Biochemist: What is the target?

Structural biologist: A pyridoxamine 5'-phosphate oxidase family protein from Propioniciclava, possibly just one domain of it. The site spans helix, strand and loop, with hydrophobic side chains among acidic ones. Structures and binding outcomes here are all computed, and none has been checked by experiment.

Biochemist: The target sequence is: MIPGYFVTIDADECLRLLGEGTIGRVAWVSSRGLQVLPVSYTLVGDAVVFTVAEGTILGELSRPTKVAFEVDDLDTQTATGWSVLAQGETTPFAGDKEALKSLPWVPGHQDIPIAVELSFLAGRSVSAESD

The starting nanobody, numbered sequentially rather than by an antibody scheme, is: QVQLQESGGGLVQAGGSLRLSCAASGTTISIARSGWYRQAPGKEREFVATILSTGFPLYADSVKGRFTISRDNAKNTVYLQMNSLKPEDTAVYYCAVLELTVSGEKYWGQGTQVTVSS

Predicted complex (target, then binder):
Amino acid sequence: MIPGYFVTIDADECLRLLGEGTIGRVAWVSSRGLQVLPVSYTLVGDAVVFTVAEGTILGELSRPTKVAFEVDDLDTQTATGWSVLAQGETTPFAGDKEALKSLPWVPGHQDIPIAVELSFLAGRSVSAESD
Amino acid sequence: QVQLQESGGGLVQAGGSLRLSCAASGTTISIARSGWYRQAPGKEREFVATILSTGFPLYADSVKGRFTISRDNAKNTVYLQMNSLKPEDTAVYYCAVLELTVSGEKYWGQGTQVTVSS
């Protein structure tokens, strides 16, 4: 196994990586305890946007909720990659629906687009030992 | 058309302070992402600070605790307060504004020189 090290990723790079990602994990204190669930997302401006379905645990996020959002790309073969943690509060997405066309599965009638307005970003990378 | 007019650069002794201003016209900074970048001779342009459209500030580790980004929406102006300046902060500082619409673009100022003498 090649030795590696952690490097902090600055906010500009965190925003870029969030903009390239497609799947993340949303975490919040739900009515049924602490939840962490994967969602497909897109970055619209400074907001993480994904859809939730009414009647599911994710549906709770249609009301203003403090959340953490995590995206990563970790290669287990090389033990390298990066992770980004974002935090913010959910709000109904009011932007241009064209921005949401990359999201899977949602020509739907029941899915509600949710925006997380970011108020915190932190990231780190794991690199193999090299220059 | 969008124009960014930077001011406030100059020569300052190590440990001193400067306040940079970036007055924007042709775009509305209260709904944009605004920031400061810098480029020292022979180096790549690097991120310094950004203020999200929500008003939340983010900083590079090298300036955290010493620099403060802010904005005045009524004056459509973004600021960078630079305290405890070090010779390593010497660079041309650029204002940048990213419009957060589907067709939005990123705009750059022409830069203002900051020189910190030891």

How do they meet?

Structural biologist: The binder's Arg33, in CDR1, forms a salt bridge with target Asp46, hydrogen-bonds to the Gly45 backbone and lies against Leu15. Framework residues Tyr37 and Phe47 meet target Asp12, while CDR2 and CDR3 add mostly nonpolar contacts.

Biochemist: What about leucine in place of both Phe56 in CDR2 and Val102 in CDR3?

Structural biologist: This mutant is predicted to bind far better and becomes the incumbent. Phe56 rested on target Ser119; leucine also reaches Leu118. Val102 had no lasting contact, whereas the longer leucine meets target Glu98 and Ala99. Added nonpolar contact plausibly helps, though either edit could be responsible.

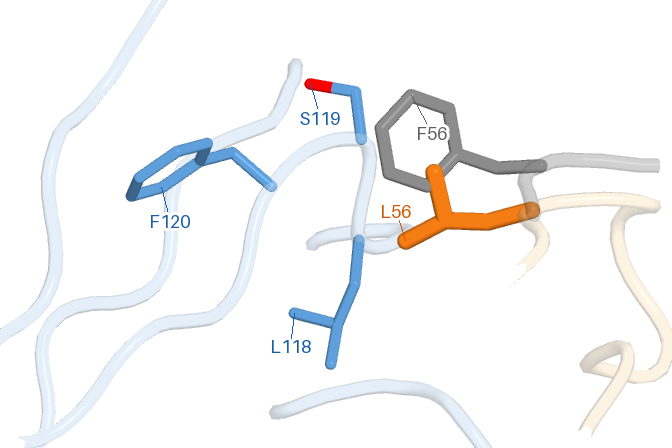
Leucine in place of Phe56 beside target Leu118, Ser119 and Phe120, with the old side chain gray, the new orange and the target blue. Here and below, any dashes link polar atoms that lie close in one sampled model; a bond that most other predictions lack is treated as absent in the text.

Biochemist: Threonine in place of Ser53 in CDR2, with glutamine in place of Lys106 in CDR3?

Structural biologist: The pair is predicted to weaken binding greatly. Threonine keeps serine's hydrogen bonds to target Asp46, and neither residue at 106 steadily touches the target, so the contacts leave this unexplained.

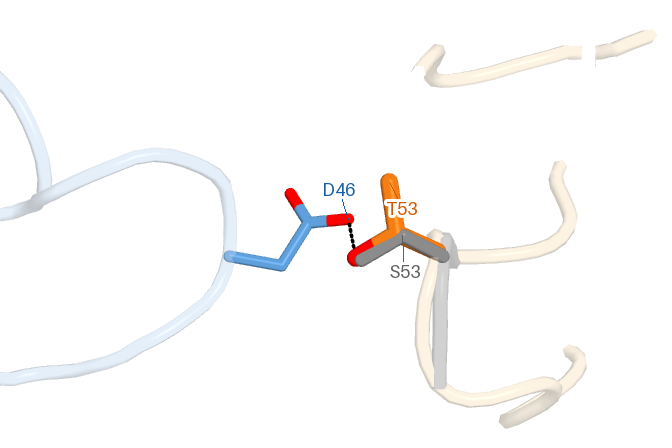
Threonine in place of Ser53, near target Asp46.

Biochemist: Leucine in place of CDR2's Tyr59, and tyrosine in place of CDR3's Leu100?

Structural biologist: That is predicted to bind far worse. Tyr59 grazed target Ala11, and Leu100 lay against Gly45. The mutant has no reliable placement, so its contacts cannot tell us which edit matters.

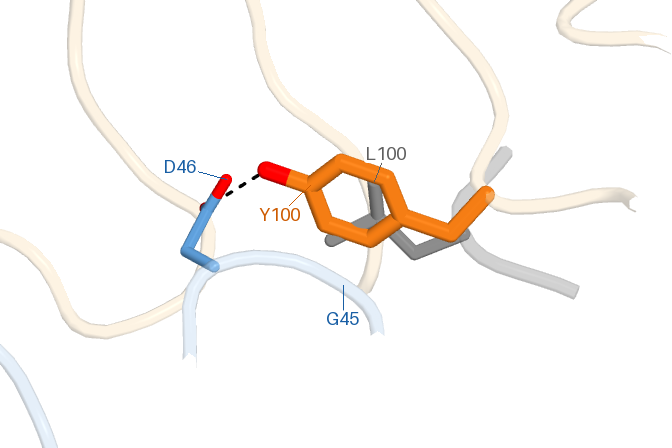
Tyrosine in place of Leu100, near target Gly45 and Asp46.

Biochemist: Within CDR2, aspartate in place of Thr54 and valine in place of Leu56?

Structural biologist: Binding is predicted to weaken sharply, and the pose becomes uncertain. Thr54 sat against target Glu117, which might repel an aspartate. The shorter valine may also fall short of target Leu118.

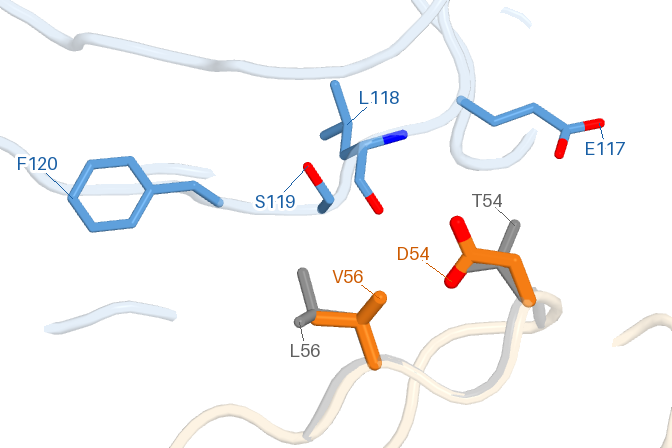
Aspartate in place of Thr54 and valine in place of Leu56, overlaid on the earlier pose near target Glu117 to Phe120.

Biochemist: Tyrosine in place of Arg33, with phenylalanine in place of Leu100?

Structural biologist: This mutant is predicted to bind much worse, with no trustworthy pose. Tyrosine cannot supply arginine's salt bridge to target Asp46, a plausible cost, although the ring replacing leucine beside target Gly45 could contribute.

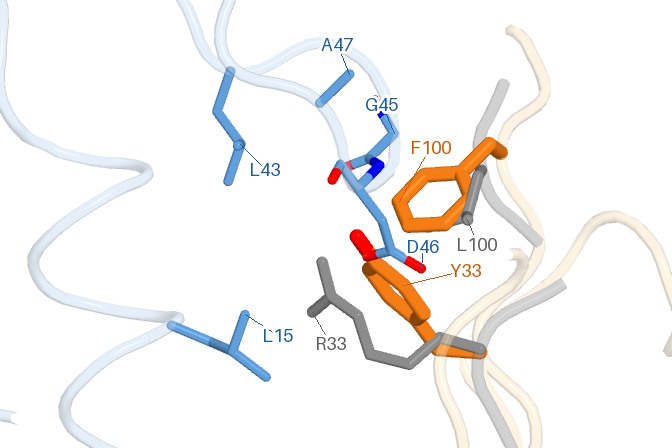
Tyrosine in place of Arg33 and phenylalanine in place of Leu100, overlaid on the earlier pose near target Leu15, Gly45 and Asp46.

Biochemist: Proline in place of Thr54 and isoleucine in place of Leu58, both in CDR2?

Structural biologist: They are predicted to weaken binding severely, leaving the placement unresolved. Proline may distort the loop beside target Glu117. Leu58 nestled against target Ala11 and Leu121, where isoleucine, branching nearer the backbone, may fit differently.

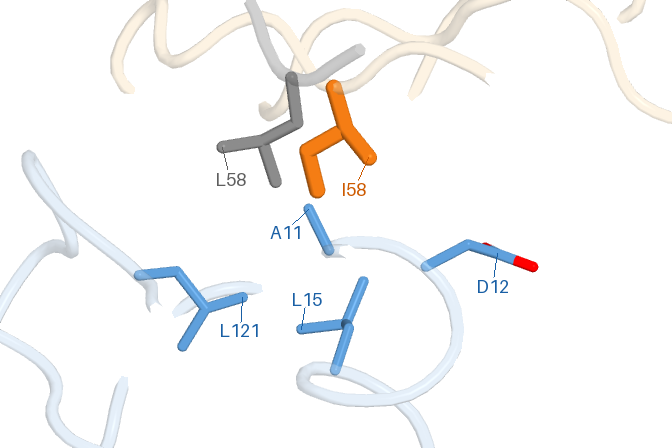
Isoleucine in place of Leu58, near target Ala11, Asp12, Leu15 and Leu121.

Biochemist: Lysine in place of Ser53, with tyrosine in place of Leu100?

Structural biologist: The mutant is predicted to bind far worse. Lysine keeps the backbone hydrogen bond to target Asp46, but trades serine's side-chain bond for a salt bridge with Glu117. Tyrosine still meets target Gly45 and adds packing and a hydrogen bond with Asp46, while binder Thr54 gains a bond to the Leu118 backbone. Perhaps the lost serine bond outweighs these additions; the contacts don't settle it.

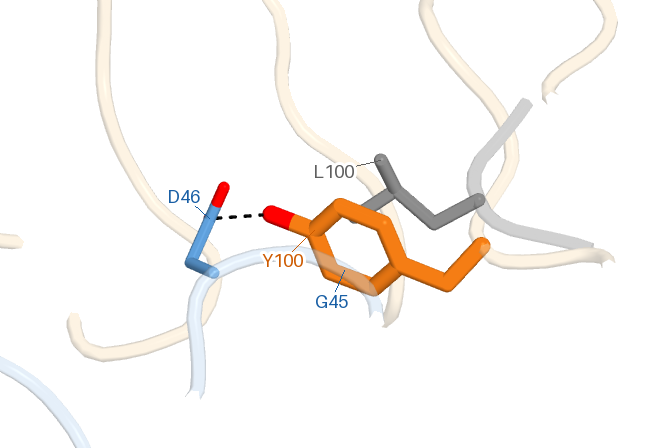
Tyrosine in place of Leu100, beside target Gly45 and Asp46.

Biochemist: Serine in place of Thr54, and proline in place of Leu102?

Structural biologist: Predicted binding is essentially unchanged, and the incumbent stays. Serine only brushes target Glu117 and Leu118, and proline loses leucine's contact with Glu98 and Ala99. That contact may be dispensable, unless the edits offset each other.

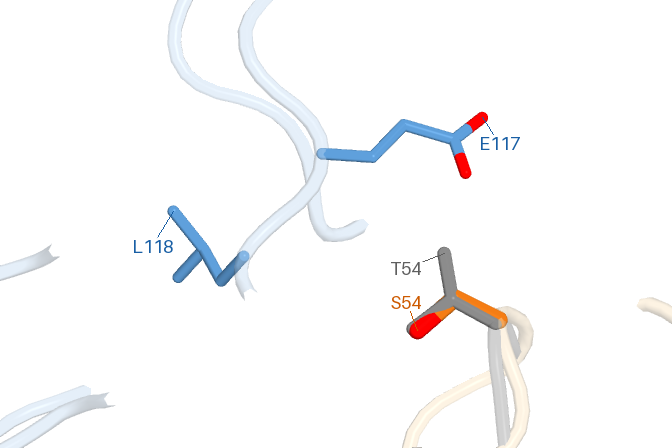
Serine in place of Thr54, near target Glu117 and Leu118.

Biochemist: Phenylalanine in place of Arg33, with valine in place of Tyr59?

Structural biologist: These edits are predicted to weaken binding greatly, and no dependable pose emerges. Phenylalanine offers neither a charge for target Asp46 nor a side-chain donor for the Gly45 backbone. That echoes tyrosine at 33, although the edit at 59 clouds the attribution.

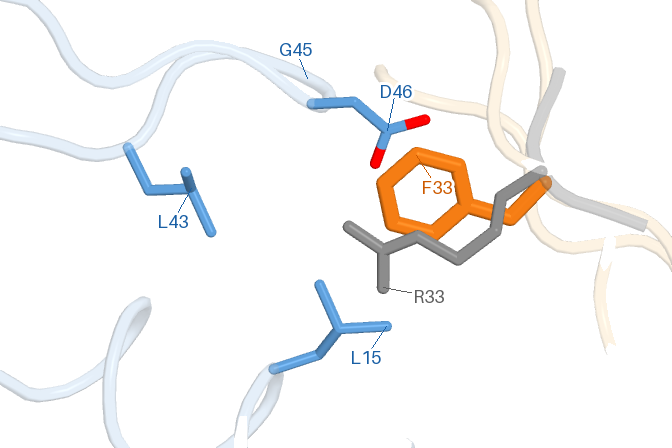
Phenylalanine in place of Arg33, overlaid on the earlier pose near target Leu15, Leu43, Gly45 and Asp46.

Biochemist: Phenylalanine back in place of Leu56, and arginine in place of Leu102?

Structural biologist: This one is predicted to bind worse. The ring touches target Ser119 and Phe120 but gives up Leu118. Arginine exchanges leucine's packing for a hydrogen bond to the target's Glu98 backbone. Since the mutant with proline at 102 held level, I suspect position 56.

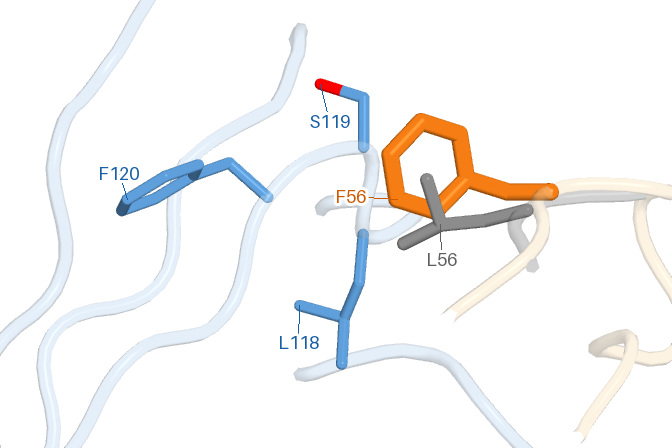
Phenylalanine in place of Leu56, near target Leu118, Ser119 and Phe120.

Biochemist: In CDR2, glycine in place of Leu52 and isoleucine in place of Leu58?

Structural biologist: The combination is predicted to bind far worse and cannot be placed with confidence. Leu52 lay against target Leu15, Asp46 and Leu118, so glycine probably leaves a cavity. Isoleucine may also disturb the fit at target Ala11 and Leu121.

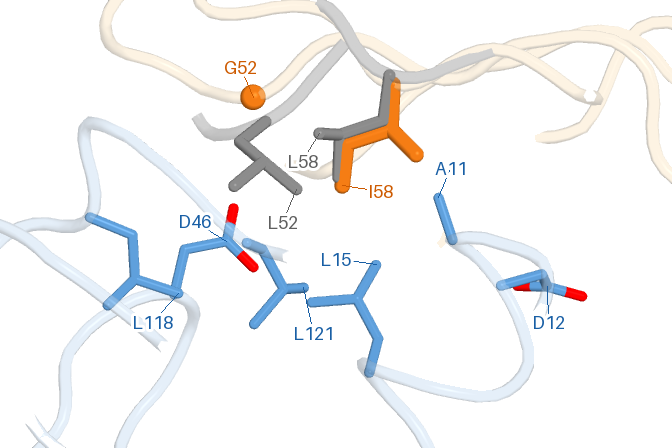
Glycine in place of Leu52 and isoleucine in place of Leu58, overlaid on the earlier pose near target Ala11, Leu15, Leu118 and Leu121.

Biochemist: Proline in place of Leu58, with isoleucine in place of Leu100?

Structural biologist: Binding is predicted to weaken greatly, with the pose again in doubt. Proline could bend the backbone and withdraw leucine's reach toward target Ala11 and Leu121, while isoleucine changes the shape facing Gly45.

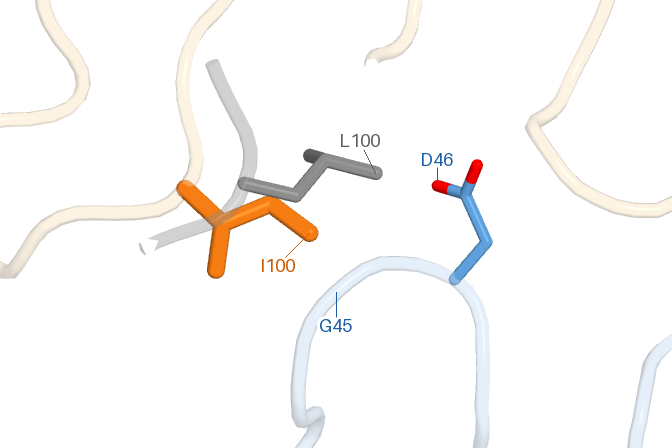
Isoleucine in place of Leu100, overlaid on the earlier pose near target Gly45 and Asp46.

Biochemist: Isoleucine in place of Leu56, and asparagine in place of Tyr59?

Structural biologist: That mutant is predicted to bind worse. Isoleucine keeps target Ser119 but misses Leu118, as phenylalanine did, suggesting that leucine's shape matters. Asparagine also drops tyrosine's faint contact with target Ala11.

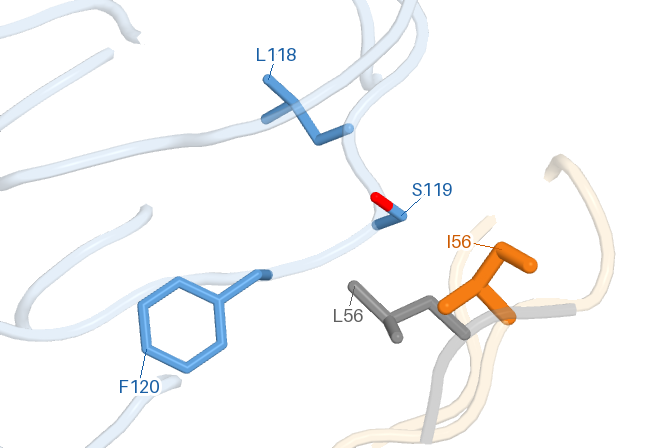
Isoleucine in place of Leu56, near target Leu118, Ser119 and Phe120.

Biochemist: In CDR3, asparagine in place of Leu100 and methionine in place of Leu102?

Structural biologist: The pair is predicted to weaken binding. The leucines rested on target Gly45, Glu98 and Ala99, and neither replacement holds a stable contact. Polar asparagine may be the costlier edit, given the apparent tolerance of proline at 102.

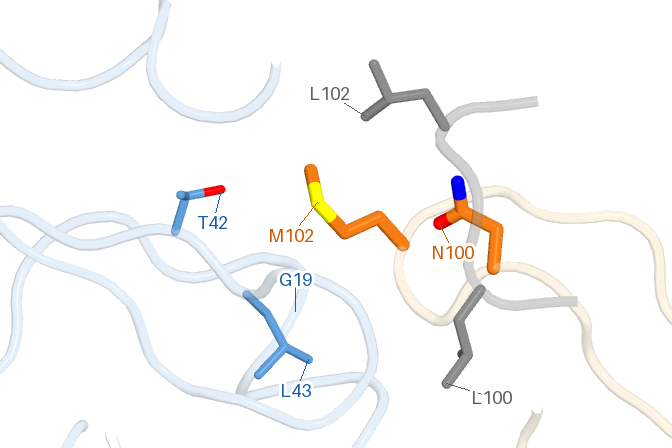
Asparagine in place of Leu100 and methionine in place of Leu102, with the old binder overlaid on the new pose near target Gly19, Thr42 and Leu43.

Biochemist: Threonine in place of Ser53, with asparagine in place of Thr54?

Structural biologist: This mutant is predicted to bind far better and becomes the incumbent. Thr53 preserves the hydrogen bonds to target Asp46. Asn54 swaps packing against Glu117 for a hydrogen bond to the target's Leu118 backbone, which suits its amide. Thr53 fared poorly alongside Gln106, so asparagine is the likelier contributor, though neither edit appears alone.

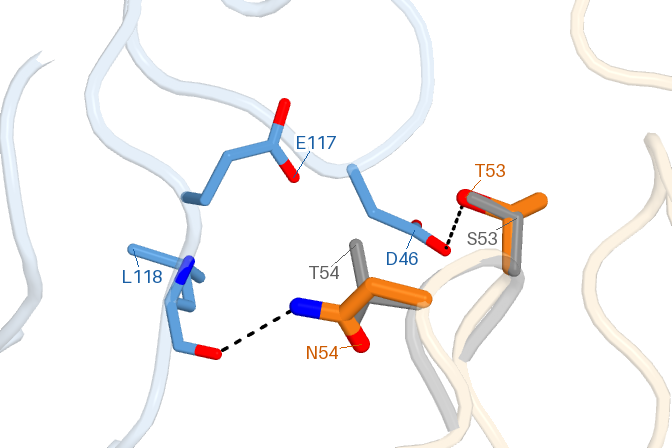
Threonine in place of Ser53 and asparagine in place of Thr54, near target Asp46, Glu117 and Leu118.

Biochemist: Which design is best overall?

Structural biologist: The one carrying Thr53, Asn54, Leu56 and Leu102, predicted to bind far better than the start, with a confidently modelled interface. Its sequence is: QVQLQESGGGLVQAGGSLRLSCAASGTTISIARSGWYRQAPGKEREFVATILTNGLPLYADSVKGRFTISRDNAKNTVYLQMNSLKPEDTAVYYCAVLELTLSGEKYWGQGTQVTVSS

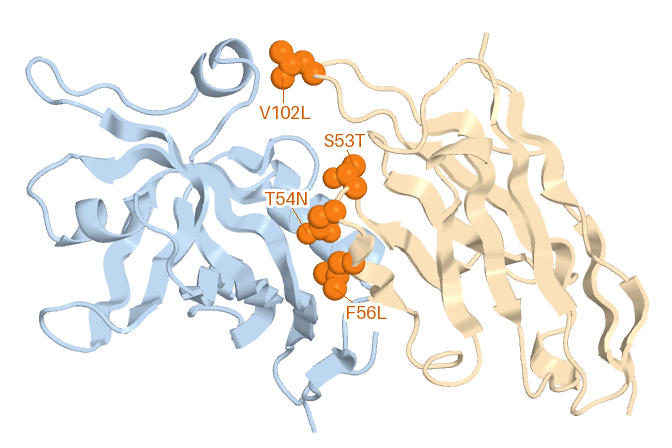
The final complex, with the target pale blue, the binder pale orange and side chains that differ from the start as orange spheres.

Biochemist: What does this target want from a binder?

Structural biologist: With edits always paired, the lessons are inferences. The predictions favor arginine at binder position 33 and a small hydroxyl side chain at 53, both engaging target Asp46, plus asparagine at 54 for the Leu118 backbone. They favor leucines at 52, 56 and 58 across target Ala11, Leu15, Leu118 and Leu121, and at 100 against Gly45. Binder Tyr37 and Phe47, never varied, cover target Asp12, while 102 seems more forgiving.

They argue against aromatics at 33 or 100, lysine at 53, aspartate or proline at 54, replacing Tyr59, and shortening or reshaping the leucines at 52, 56, 58 and 100.